# Tuning a nanobody against a sponge death domain protein

The target, from a death domain-containing protein of Amphimedon queenslandica: MESHLDSRPSLAELMREVCLTAEWHHIGVMLDLDPDKLNAIHHSTTSVSDKTSDMYKLWLDSKPQATRRQLVEVLESMDLNRKALDYKKYLKGKITSFA

The starting binder, a nanobody (VHH): QVQLQESGGGLVQAGGSLRLSCAASGSIFSINSMGWYRQAPGKQRELVAAIIRTGGAYYANSVKGRFTISRDNAANTVYLQMNSLKPEDTAVYYCNVKVRVTGWVTESYWGQGTQVTVSS

This is the structural model for those sequences.
Amino acid sequence: MESHLDSRPSLAELMREVCLTAEWHHIGVMLDLDPDKLNAIHHSTTSVSDKTSDMYKLWLDSKPQATRRQLVEVLESMDLNRKALDYKKYLKGKITSFA
Amino acid sequence: QVQLQESGGGLVQAGGSLRLSCAASGSIFSINSMGWYRQAPGKQRELVAAIIRTGGAYYANSVKGRFTISRDNAANTVYLQMNSLKPEDTAVYYCNVKVRVTGWVTESYWGQGTQVTVSS
């Protein structure tokens, strides 16, 4: 059982380890986020980095069962395989660390 | 051990519609996502649409609003309804299924491809 993968990520972890650019809106849709709230983020005057952060915050705030696995599977389904692989490598390194 | 059977391709005039189907069978533990890729001659294969188990769907910008992906989880089948077809949609369409093998490992399986030709 992969308890880390089935656990909830922090916003800081997502922004550091799963950096998004053009993909943030589609990922929000795939995570089943409210379309009206996603559209409000899309039309804001903030940077792409801020929009990504707002989308991740919306996900974590509105989905109490949010898990790292859900994001990995969304990334893989959208053919974002390098991002999915890098995130999994980060998480595996975290598991094998005793710090 | 996962076999994919694609159907529904063919020749259609611009503005027409086609519906692609892809059924997965074999040793299937859990299907994370199903999707469609396409490859036109001389071009790289591109993701057209994908759908996860819970129904969340992705569409390439070039097909958004014209194509609809859906899945029947009981039948392990994915569909692509293609409306308002254009000559630039002409390609071989490949079904792709992503299966969870272990907690960390996902494998992709590919269909043989089905030709879609849109004439002007």

The site is mostly helical. It offers a methionine patch (Met30 and Met78, with His26), an acidic and polar stretch (Glu73, Glu76, Ser77 and Asp79) and the basic Arg69. Target Leu5, Lys88, Leu91, Lys92 and Ile95 meet the binder's Trp104.

Numbering is sequential along each chain and follows no antibody scheme. Below, residues are the binder's unless marked as the target's, and the parent is the best design so far. All structures and binding outcomes are computed predictions, with no laboratory measurement behind them.

## Step 1: Position 32

Should we worry that histidine in place of Asn32 might wreck binding?

Result: No, it is predicted to enhance binding, and this design becomes the parent. This CDR1 residue still rests against target Glu73 and adds a hydrogen bond to target Glu76, so a ring that can donate to a carboxylate seems to suit the spot. Elsewhere, Ala50 meets target Ser77 and Arg100 forms a salt bridge with target Glu73, while Gly103 loses its backbone bond to target Arg69.

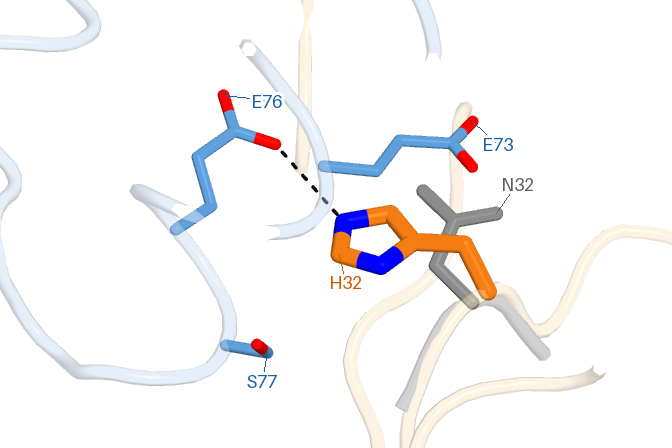
Histidine (orange) in place of Asn32 (gray), with target Glu73, Glu76 and Ser77 (blue). Dashes in these pictures mark polar contacts in a single prediction; a bond that most other predictions lack is treated as absent in the text.

## Step 2: Position 56

Would ordering tryptophan in place of Gly56 give us a better binder?

Result: No, the prediction is a far worse binder. This CDR2 glycine only grazes target Met30, and with tryptophan the complex cannot be modelled reliably. The large indole may simply not fit.

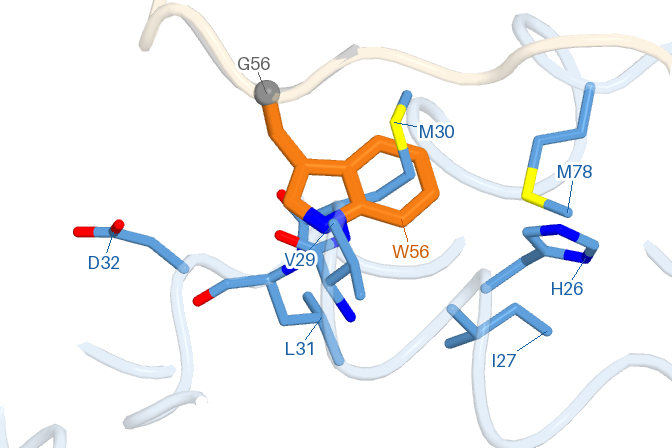
Tryptophan in place of Gly56, laid onto the parent's pose near target Val29, Met30 and Asp32.

## Step 3: Position 106

Would isoleucine in place of Thr106 make the binder better?

Result: Probably not; predicted binding is worse. In CDR3, threonine both touches target Glu76 and hydrogen-bonds to it. Isoleucine keeps only the packing, and a larger, nonpolar group may sit less well there.

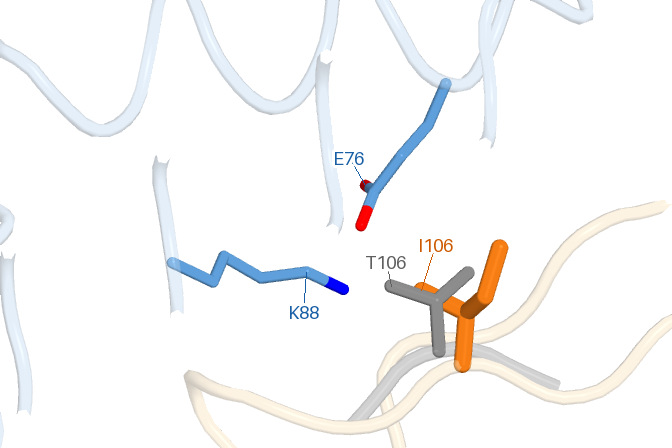
Isoleucine in place of Thr106, with target Glu76 and Lys88.

## Step 4: Position 33

True or false: tyrosine in place of Ser33 would boost affinity?

Result: False; predicted affinity falls sharply. The small CDR1 serine lies against target Ser77, whereas the variant finds no convincing binding position. There is probably too little room for a ring.

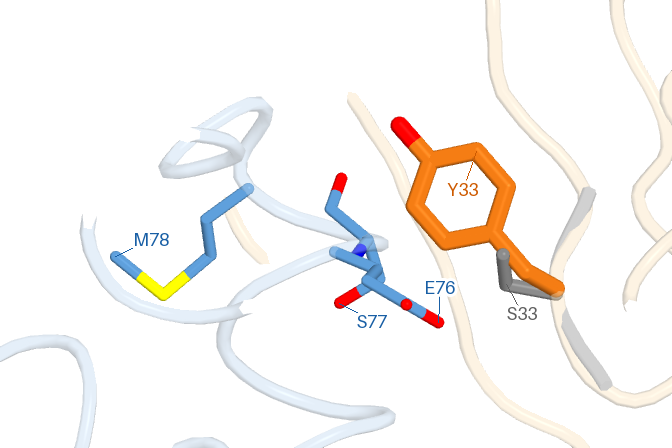
Tyrosine in place of Ser33, laid onto the parent's pose near target Glu76, Ser77 and Met78.

## Step 5: Position 102

What is the expected effect of asparagine in place of Thr102?

Result: Essentially no effect is expected, and the parent stays. This CDR3 threonine only brushes target Glu2, and asparagine makes no lasting contact, so little seems to depend on the side chain.

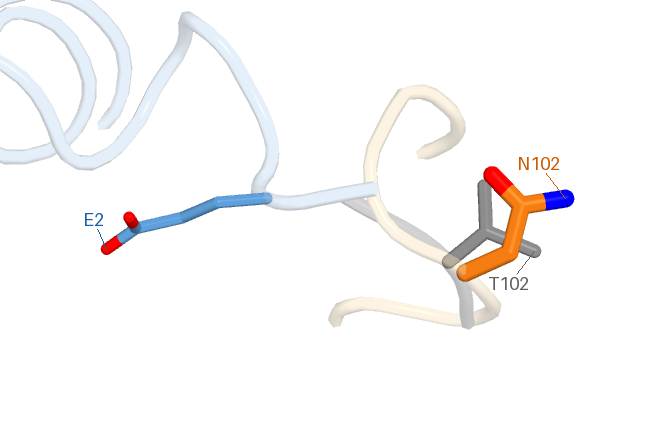
Asparagine in place of Thr102, with target Glu2.

## Step 6: Position 57

If we introduce leucine in place of Ala57, should the binder improve?

Result: No, expect a decline. Both CDR2 side chains merely skim target Val29 and Met30. Ala50 loses its contact with target Ser77, but the contacts offer no clear explanation.

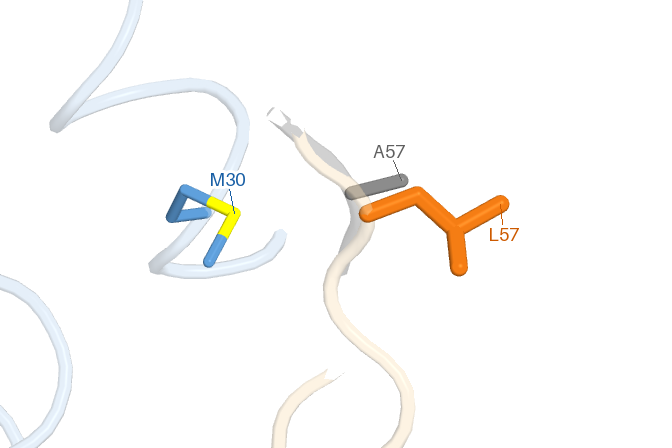
Leucine in place of Ala57, with target Met30.

## Step 7: Positions 58 and 103

Might arginine in place of Tyr58, together with serine in place of Gly103, harm binding?

Result: Yes, binding is predicted to worsen. In CDR2, arginine keeps tyrosine's contacts with target Met30 and Met78 but loses target His26. In CDR3, the backbone bond from position 103 moves from target Glu2 to Arg69. Lys98 gains a salt bridge to target Asp79, yet Leu47 and Ala50 lose packing. Neither change can be blamed alone.

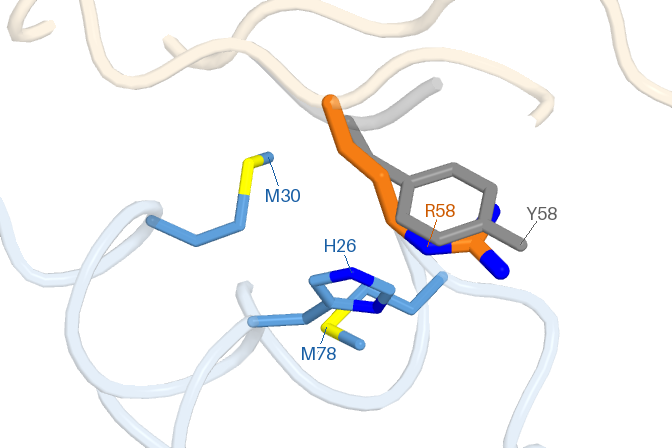
Arginine in place of Tyr58, with target His26, Met30 and Met78.

## Step 8: Position 106

Would leucine in place of Thr106 give us a better binder than the parent?

Result: No, it is predicted to be much worse. Threonine bonds to target Glu76, while the leucine variant has no dependable bound structure. Its wider, branched tip may crowd the interface.

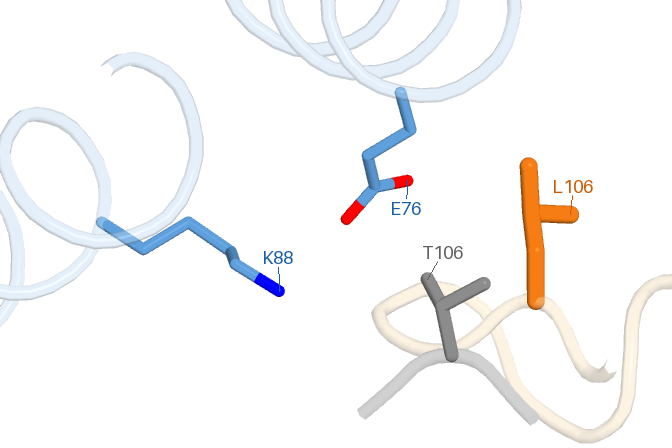
Leucine in place of Thr106, with target Glu76 and Lys88.

## Step 9: Positions 32 and 106

Would phenylalanine in place of His32, plus methionine in place of Thr106, make the binder better?

Result: Probably not; predicted binding looks unchanged, and neither is kept. Both positions lose their hydrogen bonds to target Glu76 but pack against it. Ser33 gains a hydrogen bond to target Ser77 and Arg100 a salt bridge to target Glu76, which may compensate. The separate effects of the two changes are unknown.

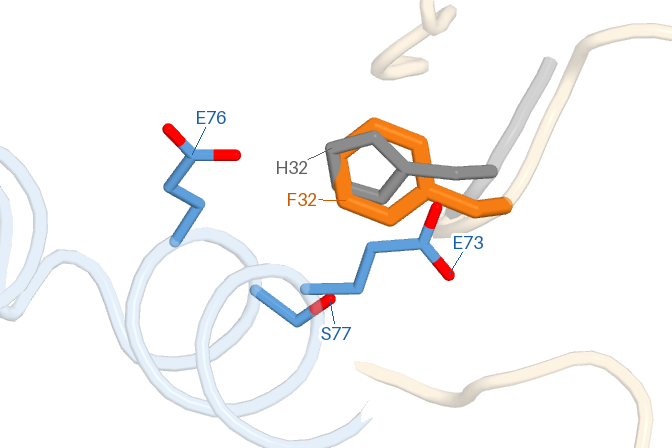
Phenylalanine in place of His32, with target Glu73, Glu76 and Ser77.

## Step 10: Position 52

True or false: valine in place of Ile52 would raise affinity?

Result: False; computed affinity stays level, so isoleucine remains. Valine is one carbon smaller but still reaches target Met30 from CDR2, which apparently suffices.

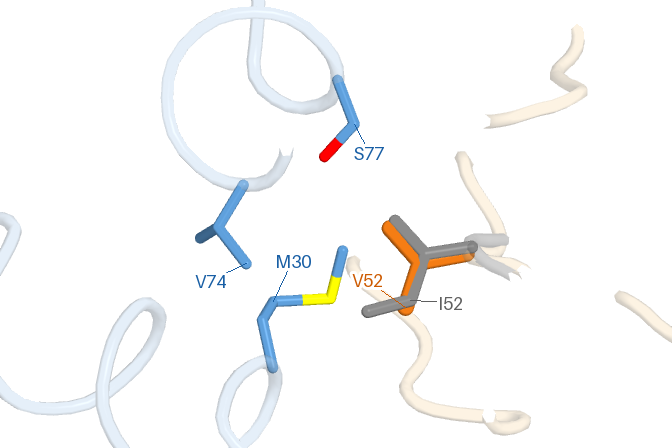
Valine in place of Ile52, with target Met30, Val74 and Ser77.

## Step 11: Position 106

What should asparagine in place of Thr106 do to binding?

Result: It is expected to diminish binding. Asparagine keeps both the packing and the hydrogen bond with target Glu76, so these contacts do not explain the decline. Threonine's compact shape may matter as well as its hydroxyl.

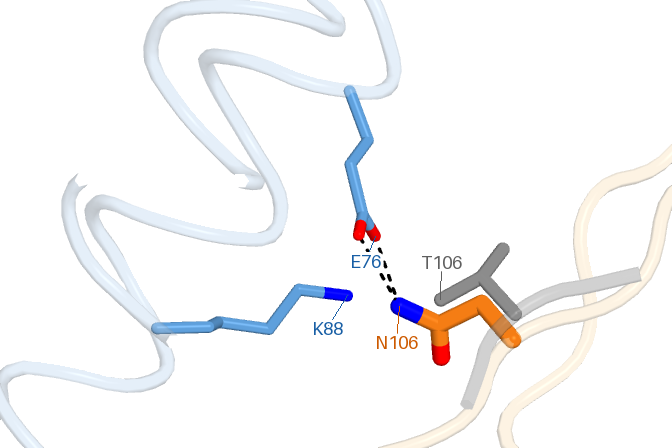
Asparagine in place of Thr106, with target Glu76 and Lys88.

## Step 12: Position 32

If we put arginine in place of His32, should we expect improvement?

Result: No, expect a large decline. Arginine forms a salt bridge with target Glu73 but gives up the bond to target Glu76, and Ser33 loses contact with target Ser77. The long side chain may disturb the local fit by more than its charge repays.

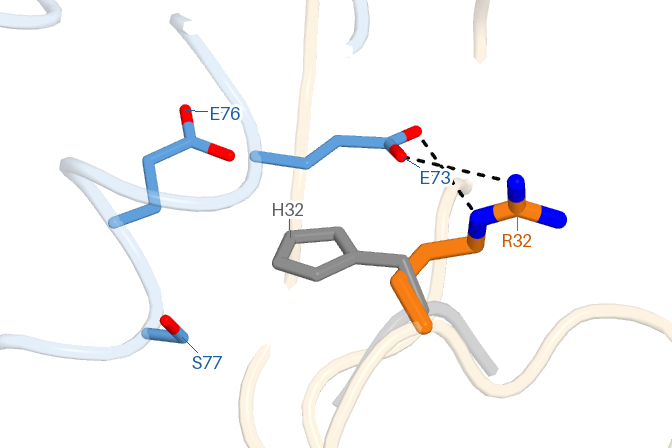
Arginine in place of His32, with target Glu73, Glu76 and Ser77.

## Step 13: Position 56

Is asparagine in place of Gly56 a threat to binding?

Result: No, binding is predicted to improve, and this design becomes the parent. Where glycine hardly reaches target Met30, asparagine packs against it and against target Asp32, to which it also hydrogen-bonds. A modest polar side chain seems to fill space that cannot hold tryptophan. Among other shifts, Leu47 gains contact with target Asp79.

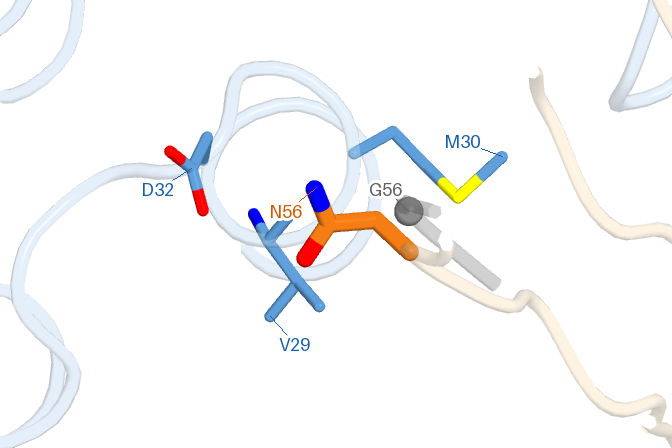
Asparagine in place of Gly56, with target Val29, Met30 and Asp32.

## Step 14: Position 100

Would ordering glycine in place of Arg100 get us a better binder?

Result: No, the prediction is an equivalent binder, and arginine stays. In CDR3 it forms salt bridges with target Glu73 and Glu76 but lies near the positive target Arg69 and Lys88. Glycine makes no stable contact, so lost attraction and relieved repulsion may cancel. Arg53 also takes over a bridge to target Glu73.

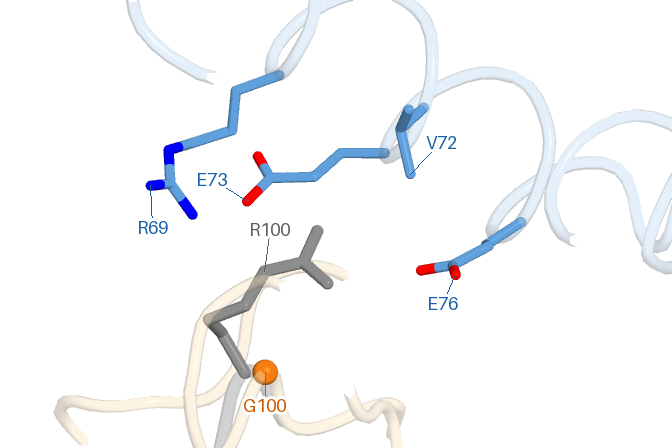
Glycine in place of Arg100, with target Arg69, Glu73 and Glu76.

## Step 15: Position 50

Would lysine in place of Ala50 make the binder better?

Result: Probably not; modelled binding is far worse. This CDR2 alanine sits just within reach of target Ser77, and with lysine no trustworthy complex emerges. A long, charged side chain is probably hard to bury here.

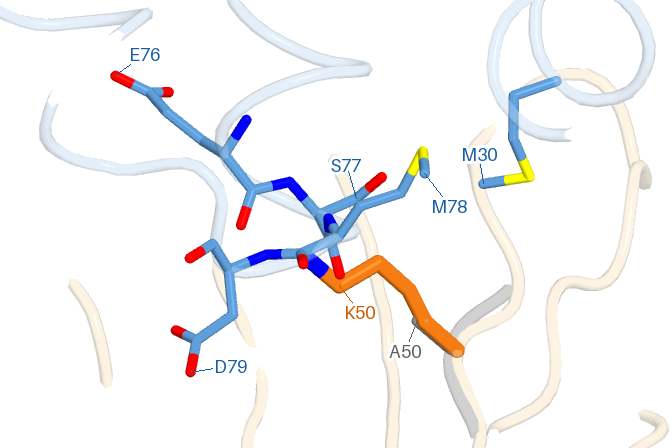
Lysine in place of Ala50, laid onto the parent's pose near target Ser77, Met78 and Asp79.

## Step 16: Position 58

True or false: tryptophan in place of Tyr58 would boost affinity?

Result: False; predicted affinity holds steady, and tyrosine stays. Tryptophan covers the same target His26, Met30 and Met78. Its added hydrogen bond to that histidine brings no evident benefit.

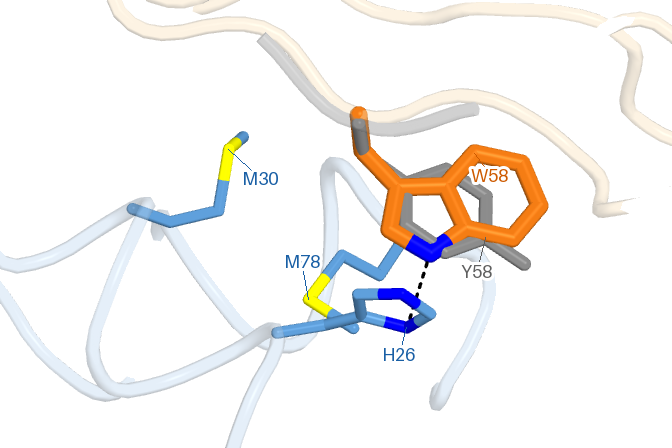
Tryptophan in place of Tyr58, with target His26, Met30 and Met78.

## Step 17: Position 58

What effect should we expect from threonine in place of Tyr58?

Result: No real effect is expected, and the parent stands. Threonine loses target His26 but still touches target Met30 and Met78. This suggests that both the aromatic ring and the histidine contact are dispensable.

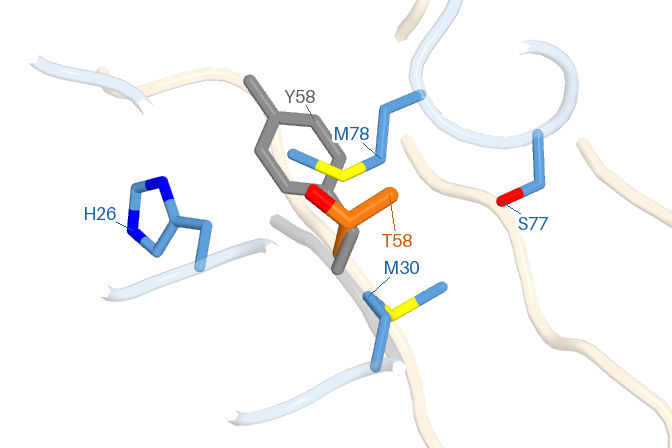
Threonine in place of Tyr58, with target His26, Met30 and Met78.

## Step 18: Positions 52 and 103

If we introduce leucine in place of Ile52 and aspartate in place of Gly103, should the binder improve?

Result: Yes, improvement is expected, and both changes enter the parent. Leucine keeps the contact with target Met30. Aspartate trades glycine's backbone bond to target Glu2 for packing against target Leu5 and a salt bridge with target Arg69. Ala50 and Lys98 gain contact with target Ser77, while Asn56 loses its hydrogen bond. The new charge pair is a plausible contributor, but neither change is tested alone.

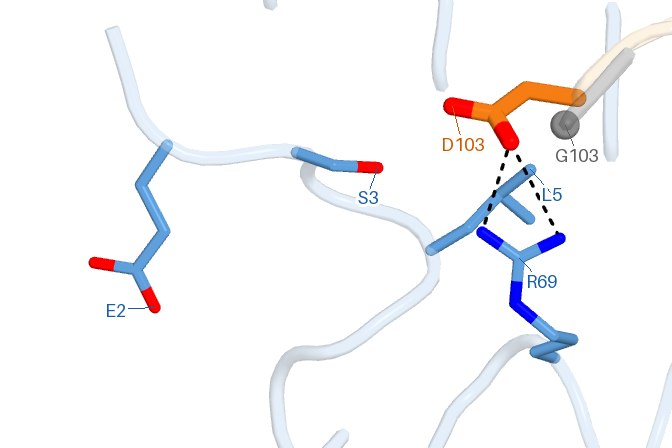
Aspartate in place of Gly103, with target Glu2, Leu5 and Arg69.

## Step 19: Position 58

Should we worry about glutamine in place of Tyr58?

Result: Yes, binding is predicted to worsen. Glutamine keeps target His26 and Met30 but loses target Met78, and a restored bond from Asn56 to target Asp32 does not make up the difference. Since the tolerated tryptophan and threonine both touch target Met78, that contact probably matters.

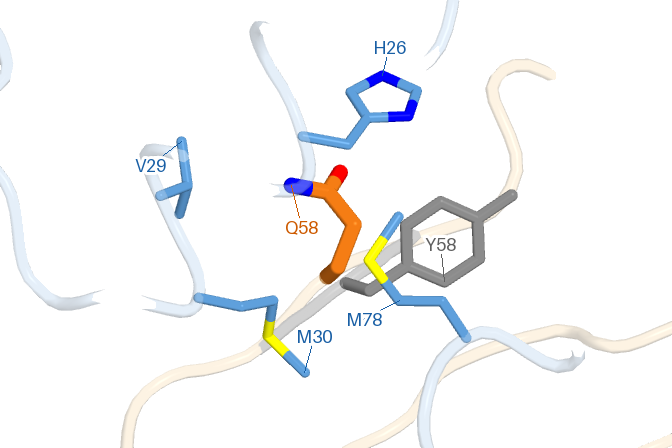
Glutamine in place of Tyr58, with target His26, Met30 and Met78.

## The final design

The best design comes from step 18. It carries His32, Leu52, Asn56 and Asp103, has a confidently modelled interface, and is predicted to bind far better than the start.

Its sequence: QVQLQESGGGLVQAGGSLRLSCAASGSIFSIHSMGWYRQAPGKQRELVAAILRTGNAYYANSVKGRFTISRDNAANTVYLQMNSLKPEDTAVYYCNVKVRVTDWVTESYWGQGTQVTVSS

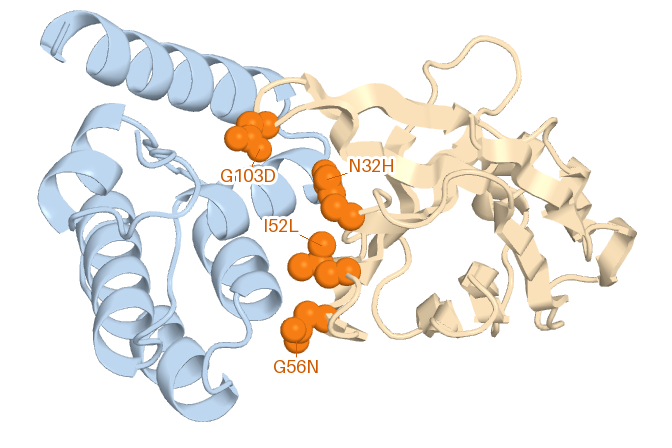
The final complex, with the target pale blue, the binder pale orange and the changed side chains as orange spheres.

## What this target wants

The predictions favor nonpolar packing on two patches. Leu47, Leu52 and Tyr58 cover target Met30 and Met78, with tryptophan or threonine also acceptable at 58 and a small aliphatic side chain enough at 52. Trp104 spans target Leu5, Lys88, Leu91, Lys92 and Ile95 and looks like an anchor, although no step tests it.

Around these patches, they favor compact polar groups facing the target's acids: histidine at 32 and threonine at 106 for target Glu76, and asparagine at 56 for target Asp32. Framework Tyr37 adds a hydrogen bond to target Asp79. Aspartate at 103, opposite target Arg69, is favored in combination with leucine at 52. Positions 100 and 102 appear less demanding.

Keeping Ser33, Ala50 and Ala57 small looks safest. The predictions argue against tryptophan at 56, arginine at 32, glutamine at 58, and isoleucine, leucine or asparagine at 106. An added salt bridge or hydrogen bond seems to help only when the side chain also fits.